# Swapping residues in a nanobody against a bacterial META domain protein

The target is a bacterial META domain protein, possibly one domain of it: MRWMATLLMVCALATGCESDKDNGGGGKLVGTKWRLQAWSASSLDPTRFNITAEFGDAQISGTAAVNLYGGPYTASDGNFSVGDLYITQMAGSEAAMRAEAIYMDLLGQARHYEVTGTTLTLRNASHQTTLVFRSTGQKIPEF

The starting nanobody, numbered sequentially like the target: QVQLQESGGGLVQPGGSLRLSCAASGTILSGRYMGWYRQAPGKERELVASINSGGGRIYAESVEGRFTISRDNVKNTLYLQMNSLKPEDTAMYYCRDIITDSWGQGTQVTVSS

The two are predicted to dock like this:
Amino acid sequence: MRWMATLLMVCALATGCESDKDNGGGGKLVGTKWRLQAWSASSLDPTRFNITAEFGDAQISGTAAVNLYGGPYTASDGNFSVGDLYITQMAGSEAAMRAEAIYMDLLGQARHYEVTGTTLTLRNASHQTTLVFRSTGQKIPEF
Amino acid sequence: QVQLQESGGGLVQPGGSLRLSCAASGTILSGRYMGWYRQAPGKERELVASINSGGGRIYAESVEGRFTISRDNVKNTLYLQMNSLKPEDTAMYYCRDIITDSWGQGTQVTVSS
Repeated sequence: MRWMATLLMVCALATGCESDKDNGGGGKLVGTKWRLQAWSASSLDPTRFNITAEFGDAQISGTAAVNLYGGPYTASDGNFSVGDLYITQMAGSEAAMRAEAIYMDLLGQARHYEVTGTTLTLRNASHQTTLVFRSTGQKIPEF
Repeated sequence: QVQLQESGGGLVQPGGSLRLSCAASGTILSGRYMGWYRQAPGKERELVASINSGGGRIYAESVEGRFTISRDNVKNTLYLQMNSLKPEDTAMYYCRDIITDSWGQGTQVTVSS
């Protein structure tokens, strides 16, 4: 809306003001790294667990609370999916193993993505937000 | 209430194949996050493979390329096709509805020469 009503004071807040233009597409995932901050599950706080997602050219990988996981993904124009995933077989606490199962189910249901600033949002086929991540790394420079 | 019944276990030589079945009653498996777990003597129960409501599959690295999970919605049955079996695959195998934490009673798989 008002962009620049008071340019200098807005400069002090500029990082929070610009928002909004082109939230229709997905943004770029390749080379990005994320940590889970919120999910649609109701009983566990996901920030208590080490749940991460890193995106290569065609591969997602990360830690699913207890185990490492990886596999193929596609992302284009706001559409997202993962293919068959592979996971290690370490044991963890009951709470961490439950968090891992919840995460892997919600990740497998994801059909849409959006990158806005330092936030990655995944949504299911009904466009309901199921996973929200915060950036932990630098994007690879484009040439 | 969900009841899960595994079958298809047995004794097989290394390199052999088995197909496990999990018949469900009291629920419909379509649209559920279902999995196969195994427990070897003296070890903790571990995920082998799972399939979510959209058909996405997750495999333990130890079974990559050898096992295939599938679901037949008409027969209301979950399957685990196990190929190229190794002695370390010896375990009790359990079917699980992962979200409700409902387990079957298990079927024994023994891989021995």

All structures and outcomes here come from computation, and none has been measured at the bench.

## Round 1: I99→K

I99, in the binder's CDR3, only grazes D105 on a target helix. With lysine there, the design scores above the starting nanobody and becomes the baseline. K99 forms a salt bridge with D105, so the gain probably comes from giving that carboxylate a charged partner in place of a hydrocarbon.

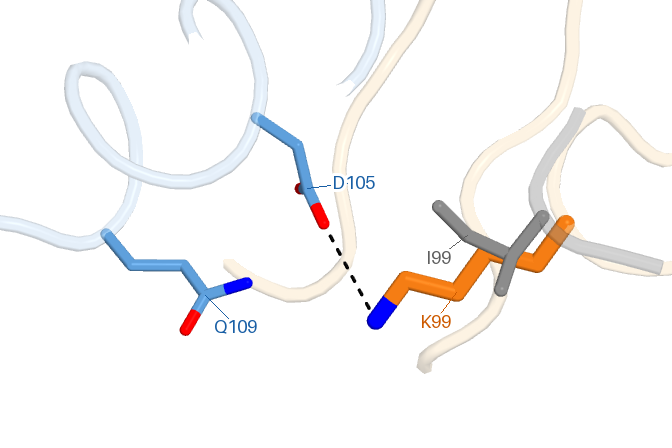
I99→K near target D105 and Q109, with the old side chain in gray, the new one in orange and target residues in blue. These views use one predicted model apiece and draw its polar contacts as dashes; a bond that most other predictions lack is treated as absent in the text.

## Round 2: R57→V

R57 in CDR2 lies against target D84, forms a salt bridge with it, and pairs its backbone with that of target L85. The valine version is predicted to bind far more weakly, so R57 stays. The variant has no reliable modelled placement on the target. A short, branched side chain presumably cannot replace arginine's reach toward D84.

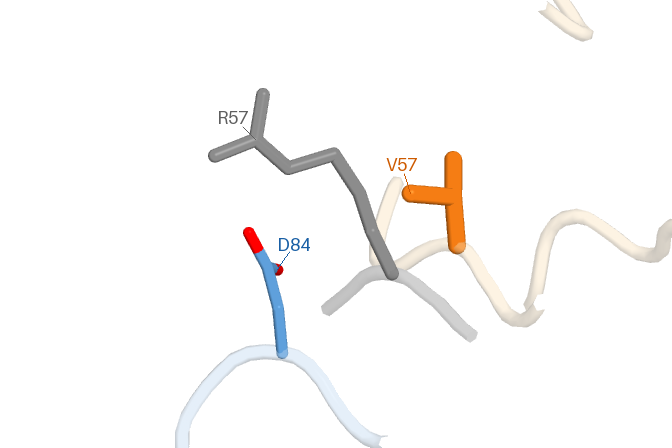
R57→V beside target D84.

## Round 3: Y59→W

Binder Y59 rests against target D84 and Y86, while its backbone hydrogen-bonds to those of L85 and I87. Tryptophan scores far below the baseline and is dropped.

W59 keeps the backbone bonds and now lies against L85 and Y86. Elsewhere, binder R57 gains a backbone hydrogen bond to D84, and binder E64 loses touch with Y86. The larger ring may disturb the fit around Y86, though these modest shifts don't fully explain such a large drop.

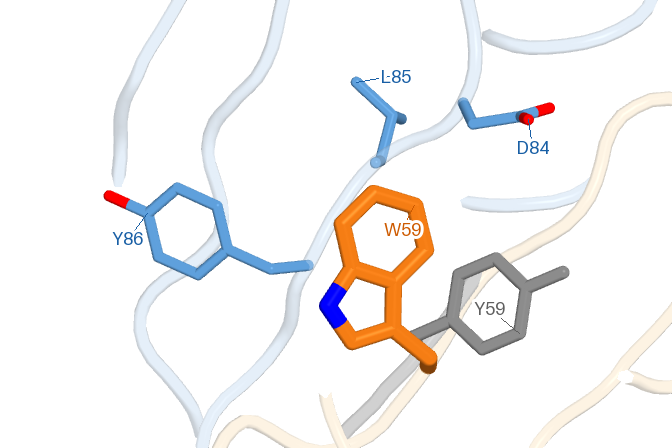
Y59→W with target D84, L85 and Y86.

## Round 4: I58→V

I58 in CDR2 sits against a hydrophobic pair, target I87 and M104. Trimming it to valine gives much weaker predicted binding, and isoleucine is retained. V58 makes no consistent contact with the target, suggesting that in this design a side chain one carbon smaller falls short of the patch.

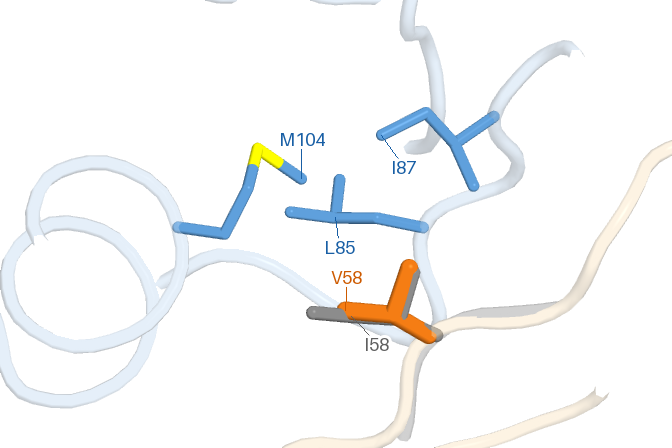
I58→V facing target L85, I87 and M104.

## Round 5: N52→T

N52 in CDR2 only brushes target D105, G108 and Q109. The threonine variant is predicted to bind much more tightly and takes over as the baseline.

T52 settles against D105, and its binder neighbor S53 now hydrogen-bonds to D105 through both backbone and side chain. Much of the benefit may therefore be indirect, with the compact threonine seating the loop so that the serine can engage the helix.

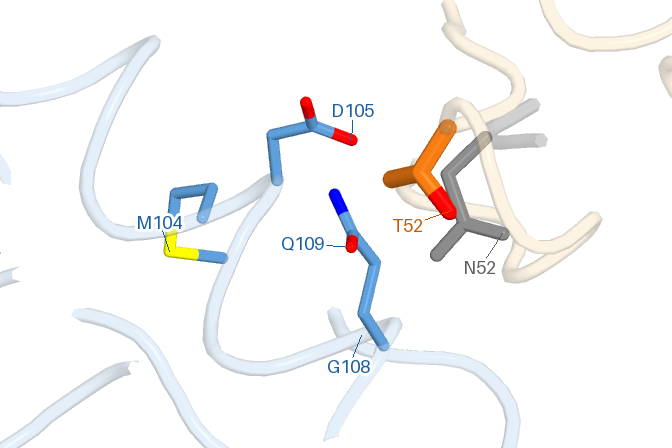
N52→T alongside target M104, D105, G108 and Q109.

## Round 6: S53→D

Binder S53 holds target D105 through its backbone and its hydroxyl. Aspartate lands far below the baseline, so serine stays. D53 keeps the backbone bond and touches target Q109, but the side-chain bond is gone. The likely problem is that a hydrogen-bond donor has become a negative charge next to another carboxylate.

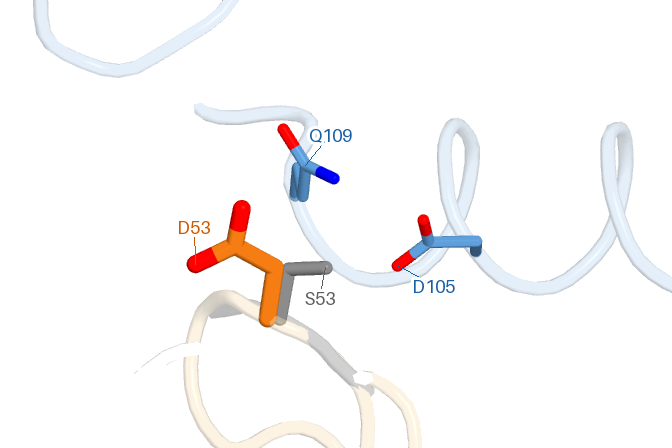
S53→D next to target D105 and Q109.

## Round 7: T52→K

Binder T52 is nestled against target D105. With lysine, predicted binding is far weaker, and the swap is discarded. No dependable arrangement of the complex emerges. A positive charge near D105 helps at position 99, but position 52 may lack room for so long a side chain.

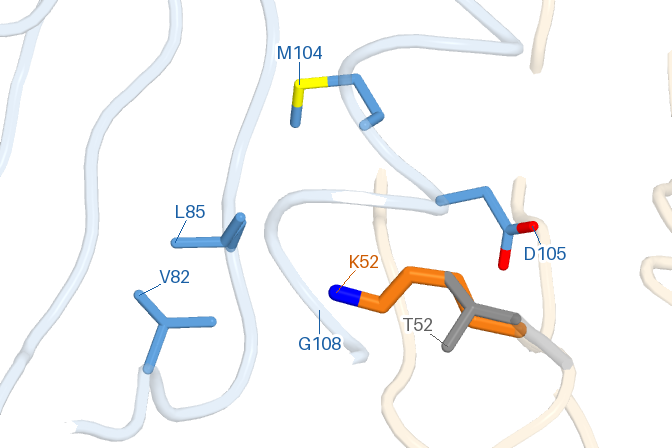
T52→K among target V82, L85, M104, D105 and G108.

## Round 8: I28→T, L29→I and G56→K

Binder I28 and L29 are in CDR1 and G56 is in CDR2, and none has a lasting contact with the target. Together the swaps score above the baseline, and all three carry forward.

T28 and I29 still make no regular contact. K56 hydrogen-bonds to target S81 and the backbone of V82, and lies against V82 and G108, although it also brings its charge close to the positive R111. Binder S53 gains a hydrogen bond to target Q109. The lysine is a plausible contributor, but its effect cannot be separated from those of the CDR1 swaps.

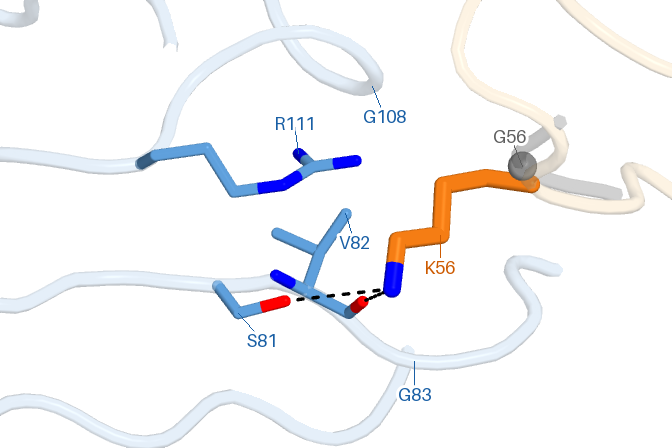
G56→K with target S81, V82, G108 and R111.

## Round 9: I58→K

Binder I58 still covers target I87 and M104. Lysine here is predicted to bind much more weakly and is not kept. The resulting complex is too uncertain to read contacts from, but burying a charge against two nonpolar side chains is probably costly.

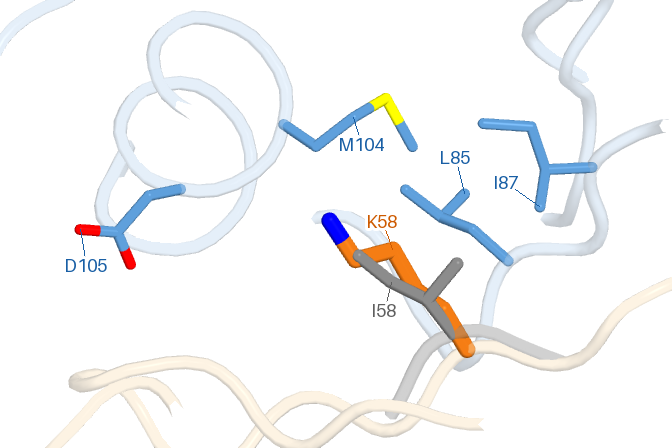
I58→K overlaid on the earlier design's pose, near target L85, I87 and M104.

## Round 10: Y33→G, G54→D and I98→V

In the baseline, Y33 of CDR1 leans on target A101 and D105, G54 of CDR2 makes a backbone hydrogen bond to target R111, and I98 of CDR3 skims A101. The triple variant scores far below it, and none of the swaps is adopted.

The nanobody can no longer be placed with confidence. Losing the tyrosine ring or glycine's backbone flexibility could each matter, but the blame cannot be assigned to one swap.

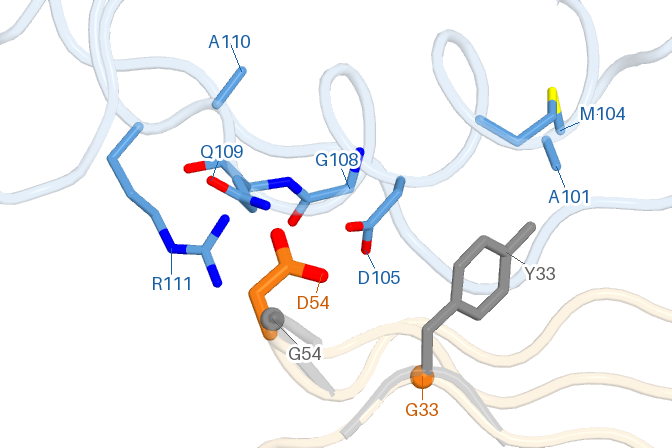
G54→D and Y33→G overlaid on the earlier design's pose, with target residues including A101, D105 and R111.

## Round 11: I58→V

Binder I58 contacts target I87 and M104 as it does in round 4, but the baseline now includes the swaps from rounds 5 and 8. This time valine scores about level with the baseline, which keeps I58.

V58 touches target L85, I87 and M104. Perhaps the added CDR2 contacts hold the loop close enough for a smaller side chain to reach. The cost of a swap can depend heavily on the design around it.

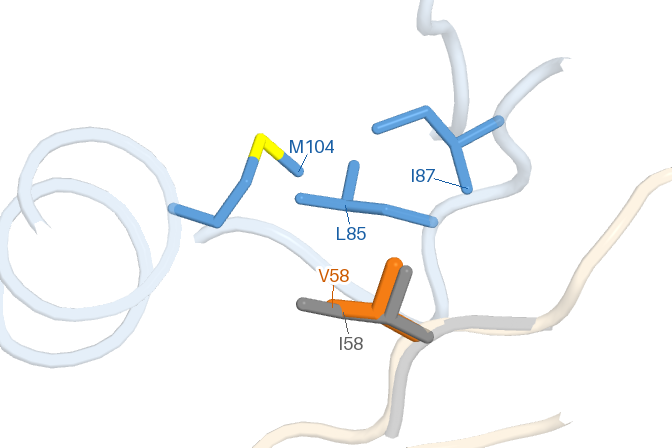
I58→V with target L85, I87 and M104.

## Round 12: K56→W

Binder K56 hydrogen-bonds to target S81 and V82 and runs past G108, close to R111. Tryptophan is expected to bind far more weakly, so lysine remains. No convincing pose is found. The swap removes a possible repulsion with R111, but a rigid, bulky ring probably cannot follow lysine's slender path or reproduce its bonds.

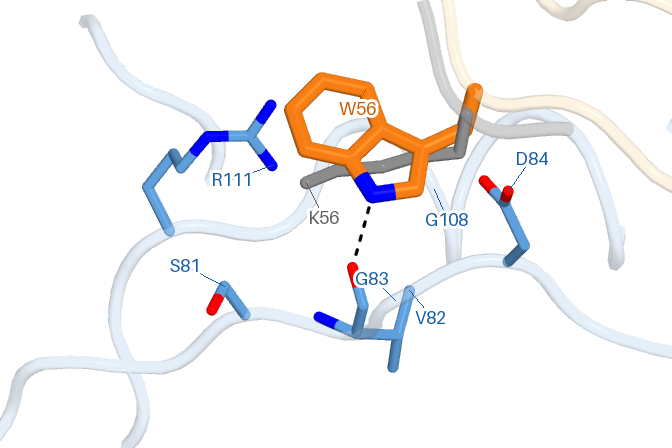
K56→W near target S81, V82, G108 and R111.

## Round 13: I98→N

Binder I98 makes only glancing contact with target A101. Asparagine scores far below the baseline and is rejected. N98 has no persistent target contact, and binder G54 loses its backbone bond to target R111. The small direct contact hardly explains the loss, so I98 may help support the binder's own loops.

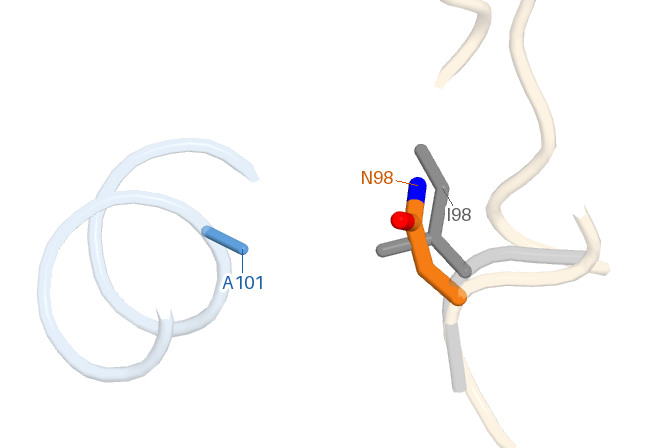
I98→N beside target A101.

## Round 14: T52→F

This swap puts an aromatic ring where binder T52 meets target D105. Predicted binding is much weaker, and threonine stays. The binding geometry is unresolved, as it is with lysine. Two chemically different large residues faring alike suggests that space is the constraint.

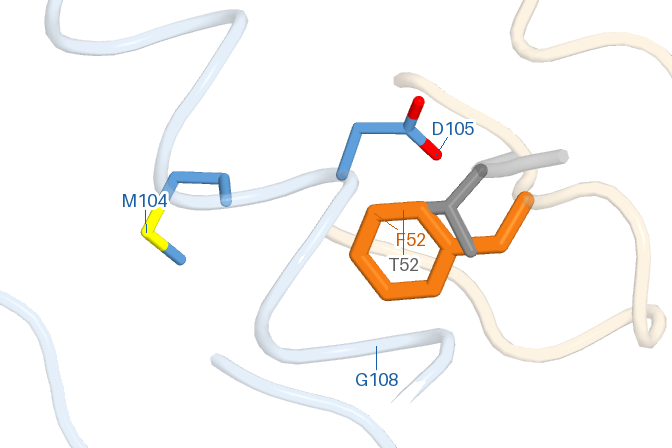
T52→F with target M104, D105 and G108.

## Round 15: Y33→V, K56→G and R57→S

Binder Y33 contacts target A101 and D105, K56 engages S81, V82 and G108, and R57 lies along D84 while pairing with the L85 backbone. The combination scores far below the baseline and is set aside.

It yields no trustworthy model of the complex. All three side chains shrink, probably stripping contact from both helix and strand, though their individual shares are unknown.

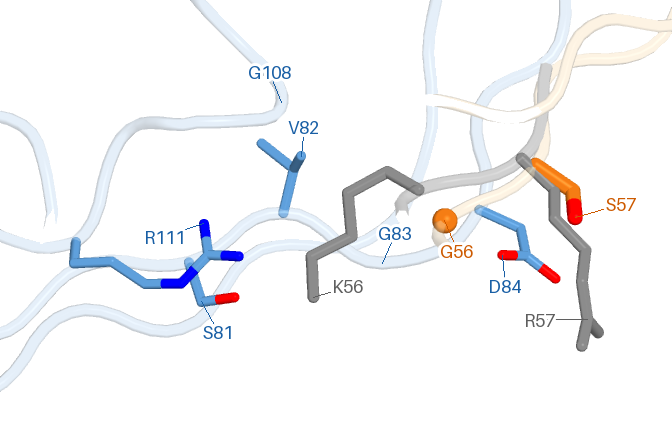
K56→G and R57→S overlaid on the earlier design's pose, near target S81, V82, D84 and G108.

## Round 16: S53→N

Binder S53 now hydrogen-bonds to both target D105 and Q109. The asparagine variant is predicted to bind far more weakly, leaving the baseline unchanged. Its position on the target is uncertain. Asparagine is neutral and can donate hydrogen bonds, so alongside the aspartate result, this suggests that serine's small size and hydroxyl geometry matter beyond charge alone.

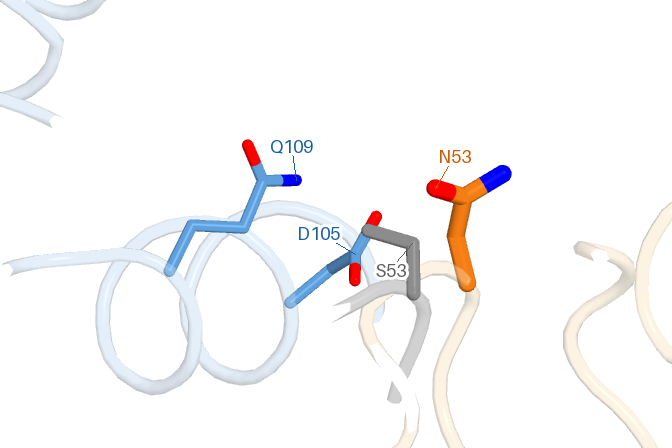
S53→N next to target D105 and Q109.

## Round 17: Y33→R

The ring of binder Y33 rests on target A101 and D105. Arginine scores far below the baseline, so tyrosine is kept. No well-defined complex is predicted. Arginine could in principle pair with D105, but it seems a poor substitute for a ring lying against the helix.

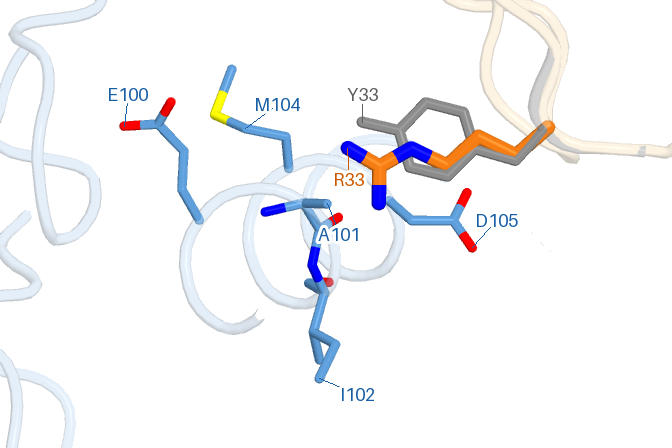
Y33→R overlaid on the earlier design's pose, with target residues including E100, A101 and D105.

## The resulting design

The best design is the one from round 8, carrying I28→T, L29→I, N52→T, G56→K and I99→K. It is predicted to bind much more tightly than the starting nanobody, and its interface is modelled with confidence.

Its sequence: QVQLQESGGGLVQPGGSLRLSCAASGTTISGRYMGWYRQAPGKERELVASITSGGKRIYAESVEGRFTISRDNVKNTLYLQMNSLKPEDTAMYYCRDIKTDSWGQGTQVTVSS

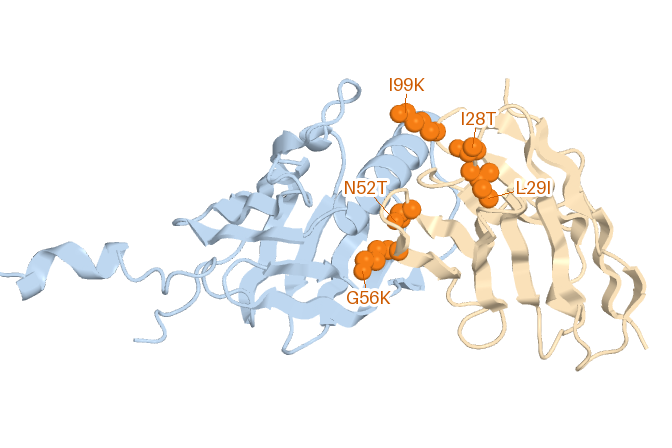
The whole final complex, with the target in pale blue, the binder in pale orange and side chains that differ from the start as orange spheres.

## What this target wants from a binder

The predictions favor a binder that grips a target strand and the nearby helix together, mainly through CDR2. Binder R57, Y59 and E61 pair their backbones with target L85 and I87. Framework residues E46, L47, A60 and S62 gather around target Q89, and E64 touches Y86, although no swap tests these framework contacts.

Along the strand, the preferred binder side chains are arginine at 57 against D84, tyrosine at 59 against Y86, and an aliphatic residue at 58 against I87 and the helix's M104. Isoleucine is the safer choice there, since valine is tolerated only in the later design.

On the helix, target D105 is the hub. The predictions favor surrounding it with tyrosine at 33, a compact threonine at 52, serine's small hydroxyl at 53 and lysine at 99. A flexible lysine at 56 also fits, reaching target S81 and V82, though its gain is seen only alongside two other swaps.

They disfavor bulk at 52, aspartate or asparagine at 53, tryptophan at 56 or 59, valine at 57, lysine at 58 and arginine at 33. They also favor keeping the hydrophobic I98, even though it scarcely meets the target.